Mutations in a minibinder against a bacterial ChlI/MoxR AAA lid domain-containing protein

Target sequence: MQKRIEESKKCLSRVQCKDEMYEMAAKISIALEVDGHRADISLIKTAMTMAAYENREEVVKEDIVRAAILVFPHRMRRTAFEESVLDEEGIVEIINRM

Starting binder, 65 residues: SVSEEEIDELVEELKEIAEIFFGIDEEEVRDVIEEAVKKFENGESRESAIFWFLAELNDRDDDLS

Here is the predicted structure of the unmutated complex.
Amino acid sequence: MQKRIEESKKCLSRVQCKDEMYEMAAKISIALEVDGHRADISLIKTAMTMAAYENREEVVKEDIVRAAILVFPHRMRRTAFEESVLDEEGIVEIINRM
Amino acid sequence: SVSEEEIDELVEELKEIAEIFFGIDEEEVRDVIEEAVKKFENGESRESAIFWFLAELNDRDDDLS
């Protein structure tokens, strides 16, 4: 277990996130009216961490979707937070609309 | 229902993630470990609880300025 986690930590420095994943993160932030550039950074950082934990060196769409579900409830504006239950289907729909 | 053994295994992995992956003393994130375990006890999968934990520790690693 410790050795696997050590390898995942080393993998993190090699994880790549292409421009389309950054754009996807931005689309989600705009649609959910999340305040600030910090939310986009936190989402991408978390997606890269998830990829590294699974020993993958590239962020994929699924990483962005899962990261959004985890990160954005803490950073949503109160009006947006009160109106929606954030789930995978909702995030995927946002990505596909834009 | 979740067994005590499953809970112990999750706790050990979360401690190792904190110390090895993030370089954070497990004692400093005991509250976050307990919250992840609570999510697991309430029916979330082991993987979901771990990913929540990863996100929370990343959020705490943000600058304070």

The site on the target, a ChlI/MoxR AAA lid domain-containing protein, was almost entirely helical. Binder helix 1 lay against the target's N-terminal stretch, Met1 to Leu12, and reached Thr49 and Tyr53. Binder helix 3 covered target Thr49, Met50, Tyr53 and Leu70 and formed salt bridges with target Lys45 and Arg75. All structures and effects on binding were computed, not measured. Each variant was made from the best design at that point, called the parent sequence, and all mutations were in the binder.

(1) Phe21Gln was predicted to reduce affinity relative to the parent sequence. In helix 1, the phenyl ring had nestled among target Ile5, Ser8, Lys9, Leu12, Thr49 and Ala52. Glutamine only grazed this pocket, and binder Ile17 and Leu54 lost contact with target Tyr53. A smaller, polar amide was probably a poor filling for so nonpolar a space. The mutation was discarded.

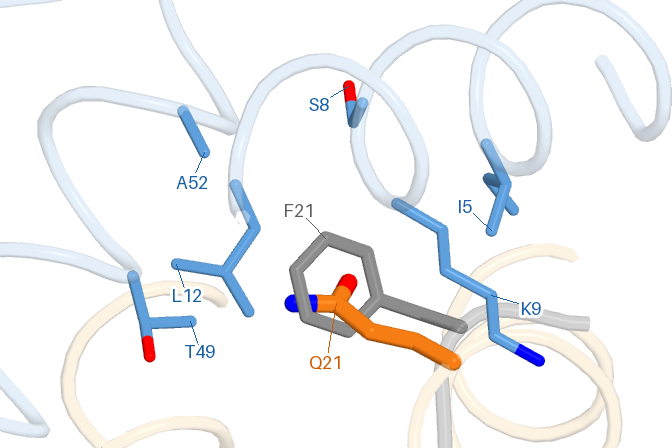
Phe21Gln with target Ile5, Ser8, Lys9, Leu12, Thr49 and Ala52, showing the old side chain in gray, the new in orange and target residues in blue. In every panel, a dashed line is a polar contact in that particular model; the description keeps to bonds found in a majority of the models.

(2) Leu64Asp came out about level with the parent sequence in the prediction. Neither side chain made lasting contact with the target from this position at the end of helix 3, which may explain why the added charge mattered little. Leucine was retained.

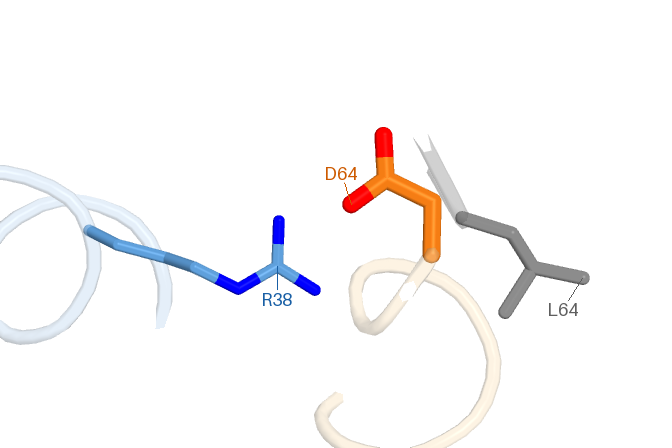
Leu64Asp with target Arg38.

(3) Modelling placed Glu16Ala alongside the parent sequence. The helix 1 glutamate had rested on target Met1 and Gln2, whereas alanine only brushed Met1 and Ile5. Binder Glu12 gained contact with target Met1, perhaps offsetting the loss. The carboxylate appeared dispensable, but the mutation was not adopted.

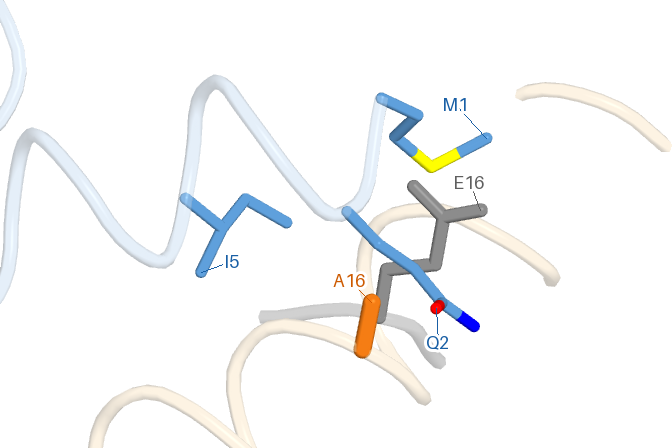
Glu16Ala with target Met1, Gln2 and Ile5.

(4) For Glu13Leu/Leu54Asn, the prediction was weaker binding. Glu13, in binder helix 1, had touched target Met1, formed a salt bridge with Arg4 and hydrogen-bonded to Tyr53; leucine exchanged all of this for contact with target Ile5. In binder helix 3, Asn54 stayed against target Thr49 and Tyr53 and added a hydrogen bond to the latter. Binder Glu16, Ile17 and Ile20 also lost contacts. The missing carboxylate was a plausible cause, although the two mutations were not separated. Neither was kept.

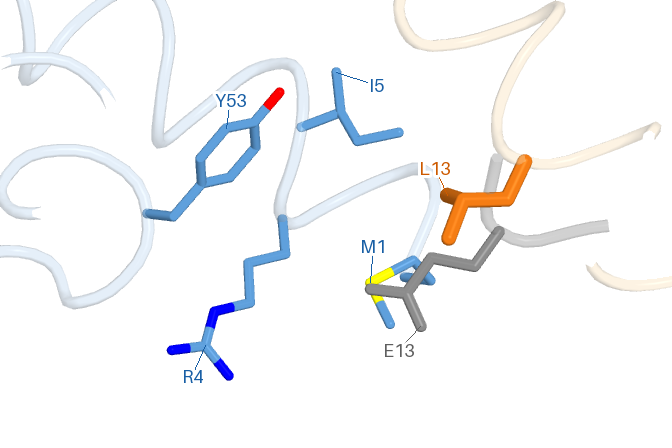
Glu13Leu with target Met1, Arg4, Ile5 and Tyr53.

(5) Following Ala49Gly/Asp63Glu, the target was expected to be bound about as well as by the parent sequence. Neither helix 3 position engaged the target consistently before or after, though binder Phe51 gained contact with target Tyr53. Glycine tends to destabilize helices, but no net cost was evident. The parent sequence stood.

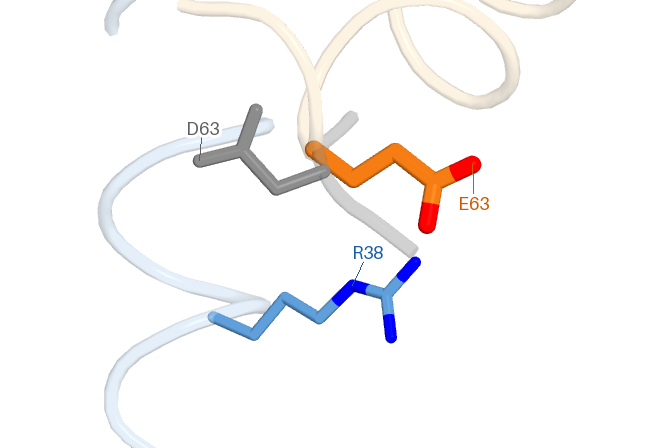
Asp63Glu with target Arg38.

(6) Asp63Glu alone was predicted to preserve affinity. The side chain kept its charge and grew by a methylene group, yet still found no stable partner on the target. It was not carried forward.

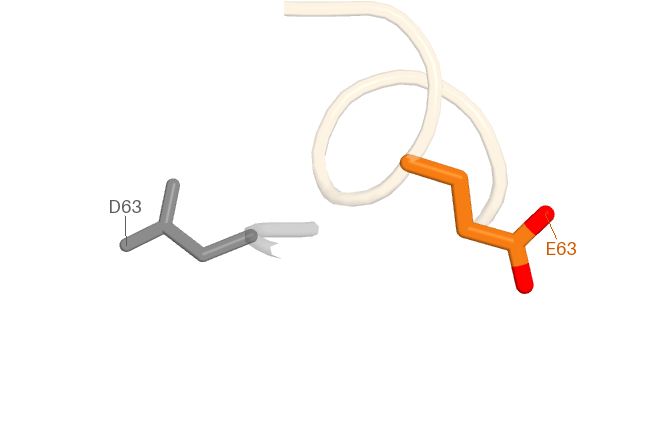
Asp63Glu, with the old binder superimposed on the new pose and no target residue near enough to draw.

(7) Glu16Ile/Asn58His came out ahead of the parent sequence in predicted binding. In helix 1, Ile16 kept the contacts with target Met1 and Gln2 and extended to Ile5. In helix 3, His58 preserved the asparagine's contact with target Lys45 and hydrogen bond to Thr49, while also reaching Thr46 and hydrogen-bonding to the Lys45 backbone. Binder Glu12 and Glu13 gained contacts, whereas Ile17, Ile20 and Phe51 lost some. Isoleucine plausibly suited its nonpolar neighbours, and the imidazole ring offered more surface without sacrificing hydrogen bonding, but neither could be credited alone. This variant became the parent sequence.

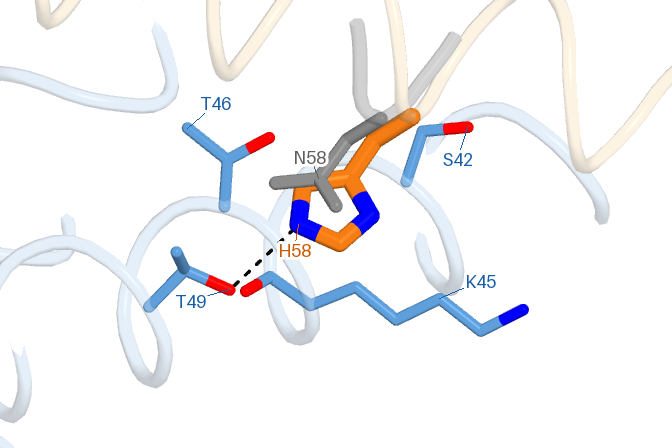
Asn58His with target Ser42, Lys45, Thr46 and Thr49.

(8) The calculation put Glu13Lys far below the parent sequence. The glutamate had lain against target Met1, Ile5 and Tyr53, pairing with Arg4 and hydrogen-bonding to Tyr53. No reliable binding arrangement emerged for the variant, so its contacts were unknown. The charge reversal presumably turned attraction to target Arg4 into repulsion. Glutamate was retained.

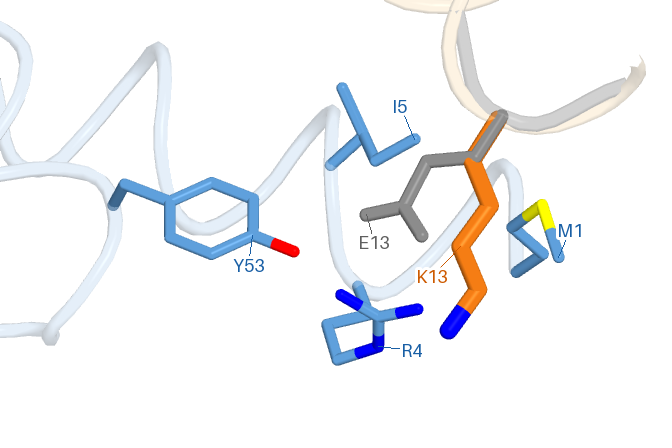
Glu13Lys superimposed on the earlier design's pose, with target Met1, Arg4, Ile5 and Tyr53.

(9) For Ile20Val, the prediction was essentially unchanged binding. Valine maintained the helix 1 contacts with target Ile5, Glu6 and Lys9, and a backbone hydrogen bond to Lys9 appeared. The smaller branched side chain seemed sufficient for this patch, but it was not adopted.

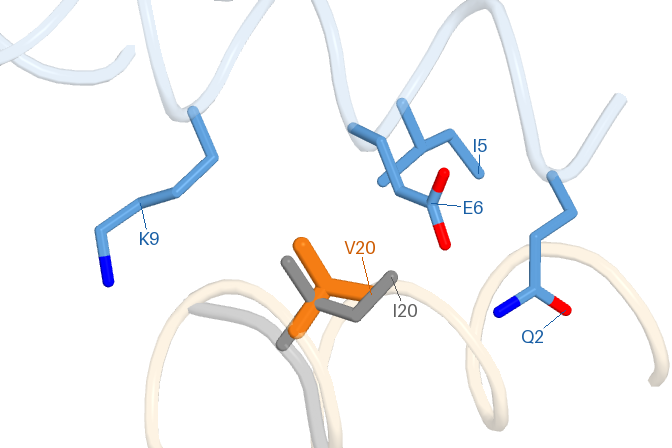
Ile20Val with target Gln2, Ile5, Glu6 and Lys9.

(10) After Glu13Asp/Ser65Thr, binding was expected to be far weaker than with the parent sequence. Asp13 still touched target Met1 but lost the Arg4 salt bridge, the Tyr53 hydrogen bond and the packing against Ile5 and Tyr53. Binder Glu12 and Ile16 also parted from target Met1. The binder's terminal residue 65 had no persistent contact in either form. The likelier cause was therefore aspartate, equally charged but apparently too short, although it was not tested alone. Both mutations were dropped.

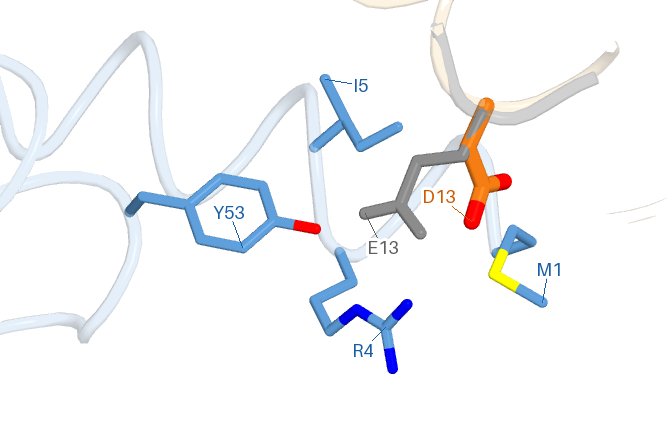
Glu13Asp with target Met1, Arg4, Ile5 and Tyr53.

(11) Asp63Glu, now in the Glu16Ile/Asn58His background, was predicted to leave affinity about the same. In this parent sequence, binder Asp63 formed a salt bridge with target Arg75; glutamate gave that up and only skimmed target Arg38. This suggested that the ion pair, near the binder's end, contributed little. Aspartate stayed.

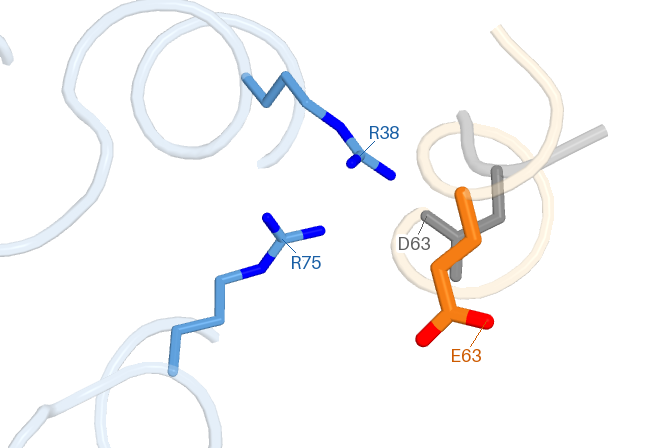
Asp63Glu with target Arg38 and Arg75.

(12) Glu12His/Asp59Asn emerged from modelling roughly even with the parent sequence. In helix 1, His12 leaned on target Met1 as glutamate had. In helix 3, neutral Asn59 lost the salt bridge to target Arg75 and made only glancing contact with Ser42, Val71 and Arg75. Either that bridge was worth little or the two mutations offset each other. Neither was kept.

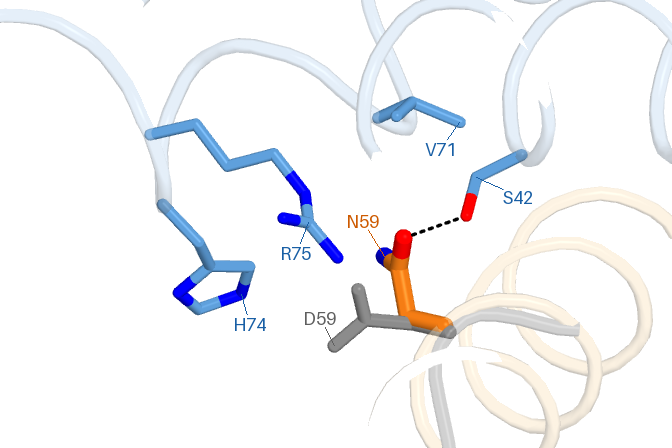
Asp59Asn with target Ser42, Val71, His74 and Arg75.

(13) Computed binding placed Leu54Tyr below the parent sequence. Both side chains sat against target Thr49, but the surrounding interface shifted. Binder Phe51 and Ala55 gained contact with target Thr49 and Thr46, respectively, while binder Glu13 lost its packing against target Ile5 and Tyr53, and binder Glu12 left target Met1. The bulkier ring may have disturbed the seating of helix 1. Leucine was retained.

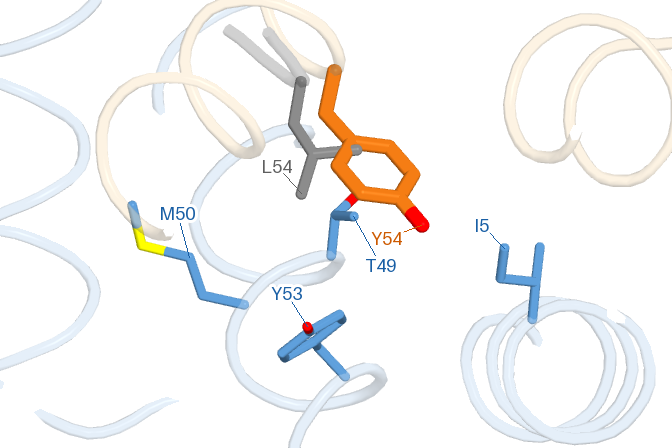
Leu54Tyr with target Ile5, Thr49, Met50 and Tyr53.

(14) For Glu13Val, the prediction was a large loss of binding. The complex could not be modelled with confidence, leaving no new contacts to compare. Short and nonpolar, valine could supply neither the salt bridge to target Arg4 nor the hydrogen bond to Tyr53, suggesting that their loss was costly even without charge reversal. The mutation was discarded.

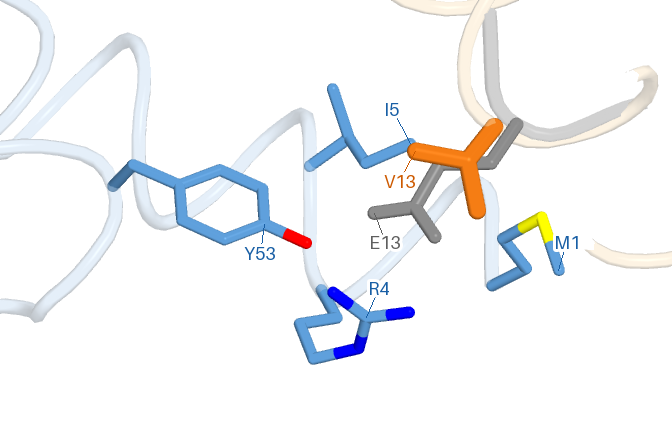
Glu13Val superimposed on the earlier design's pose, with target Met1, Arg4, Ile5 and Tyr53.

(15) Following Glu13Lys/Ile17Val, the target was expected to be bound much less well than by the parent sequence. Ile17, in binder helix 1, had contacted target Ile5, but the variant's placement was too uncertain to show what valine did. Glu13Lys, which removed the partner of target Arg4, had already caused a large predicted loss alone and could account for this one. The parent sequence was unchanged.

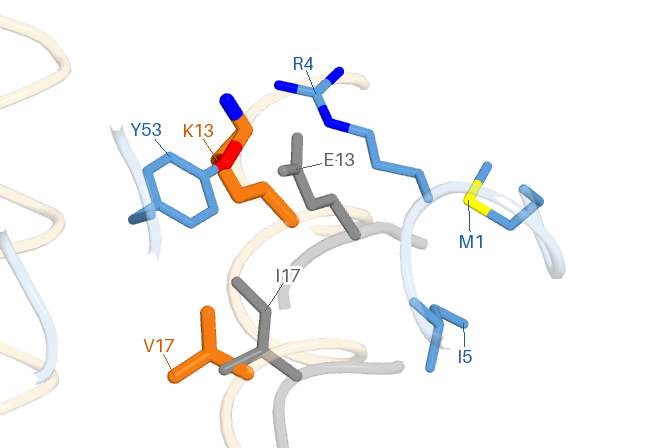
Glu13Lys/Ile17Val with target Met1, Arg4, Ile5 and Tyr53.

(16) Asp59Val was predicted to enhance affinity over the parent sequence. This helix 3 position traded its salt bridge with target Arg75 for packing against Val71 and His74, and binder Asp62 gained a hydrogen bond to the backbone of target Ser42. Since the variant containing Asn59 had brought no gain, the benefit probably came from added nonpolar contact rather than simply from removing the charge. The mutation was kept.

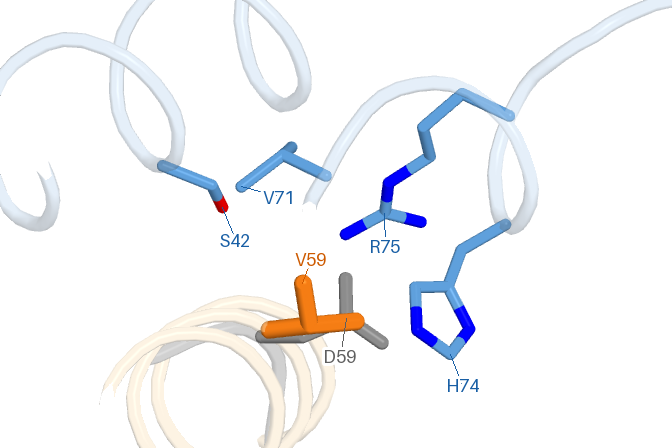
Asp59Val with target Ser42, Val71, His74 and Arg75.

The best design overall, Glu16Ile/Asn58His/Asp59Val, was predicted to bind far better than the starting binder, and its interface was modelled with confidence.

Final sequence: SVSEEEIDELVEELKIIAEIFFGIDEEEVRDVIEEAVKKFENGESRESAIFWFLAELHVRDDDLS

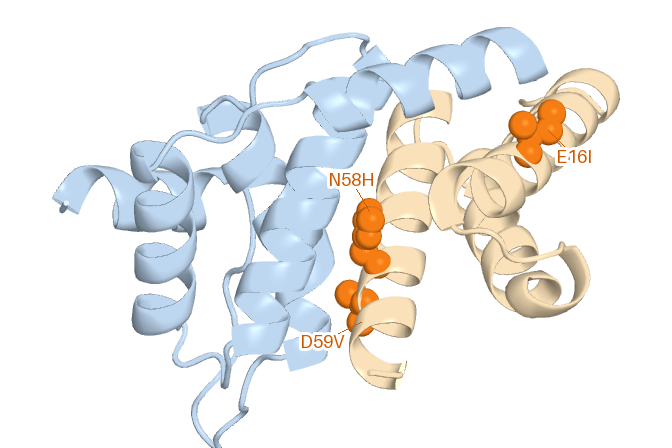
The final complex, with the target in pale blue, the binder in pale orange and side chains that differ from the start as orange spheres.

In binder helix 1, the predictions favored glutamate at position 13 most clearly, apparently because it had both the charge and the reach to engage target Arg4 and Tyr53. They also favored a large nonpolar side chain at 21, where phenylalanine filled the pocket around target Ile5 and Leu12. Either isoleucine or valine served at 20. Isoleucine at 16, against target Met1 and Ile5, was favored jointly with histidine at 58 in helix 3, which hydrogen-bonded to target Thr49.

Elsewhere in binder helix 3, the predictions favored medium-sized, aliphatic leucine at 54 and small, nonpolar valine at 59, facing target Val71 and His74. Binder Ile50, Phe51, Trp52 and Ala55 covered target Met50, Tyr53 and Leu70 but were never varied, and the changes tried at 63 and 64 made little difference. The changes to avoid, on these predictions, were shortening, neutralizing or reversing the charge of the side chain at 13, placing a polar amide at 21, and introducing a bulky ring at 54.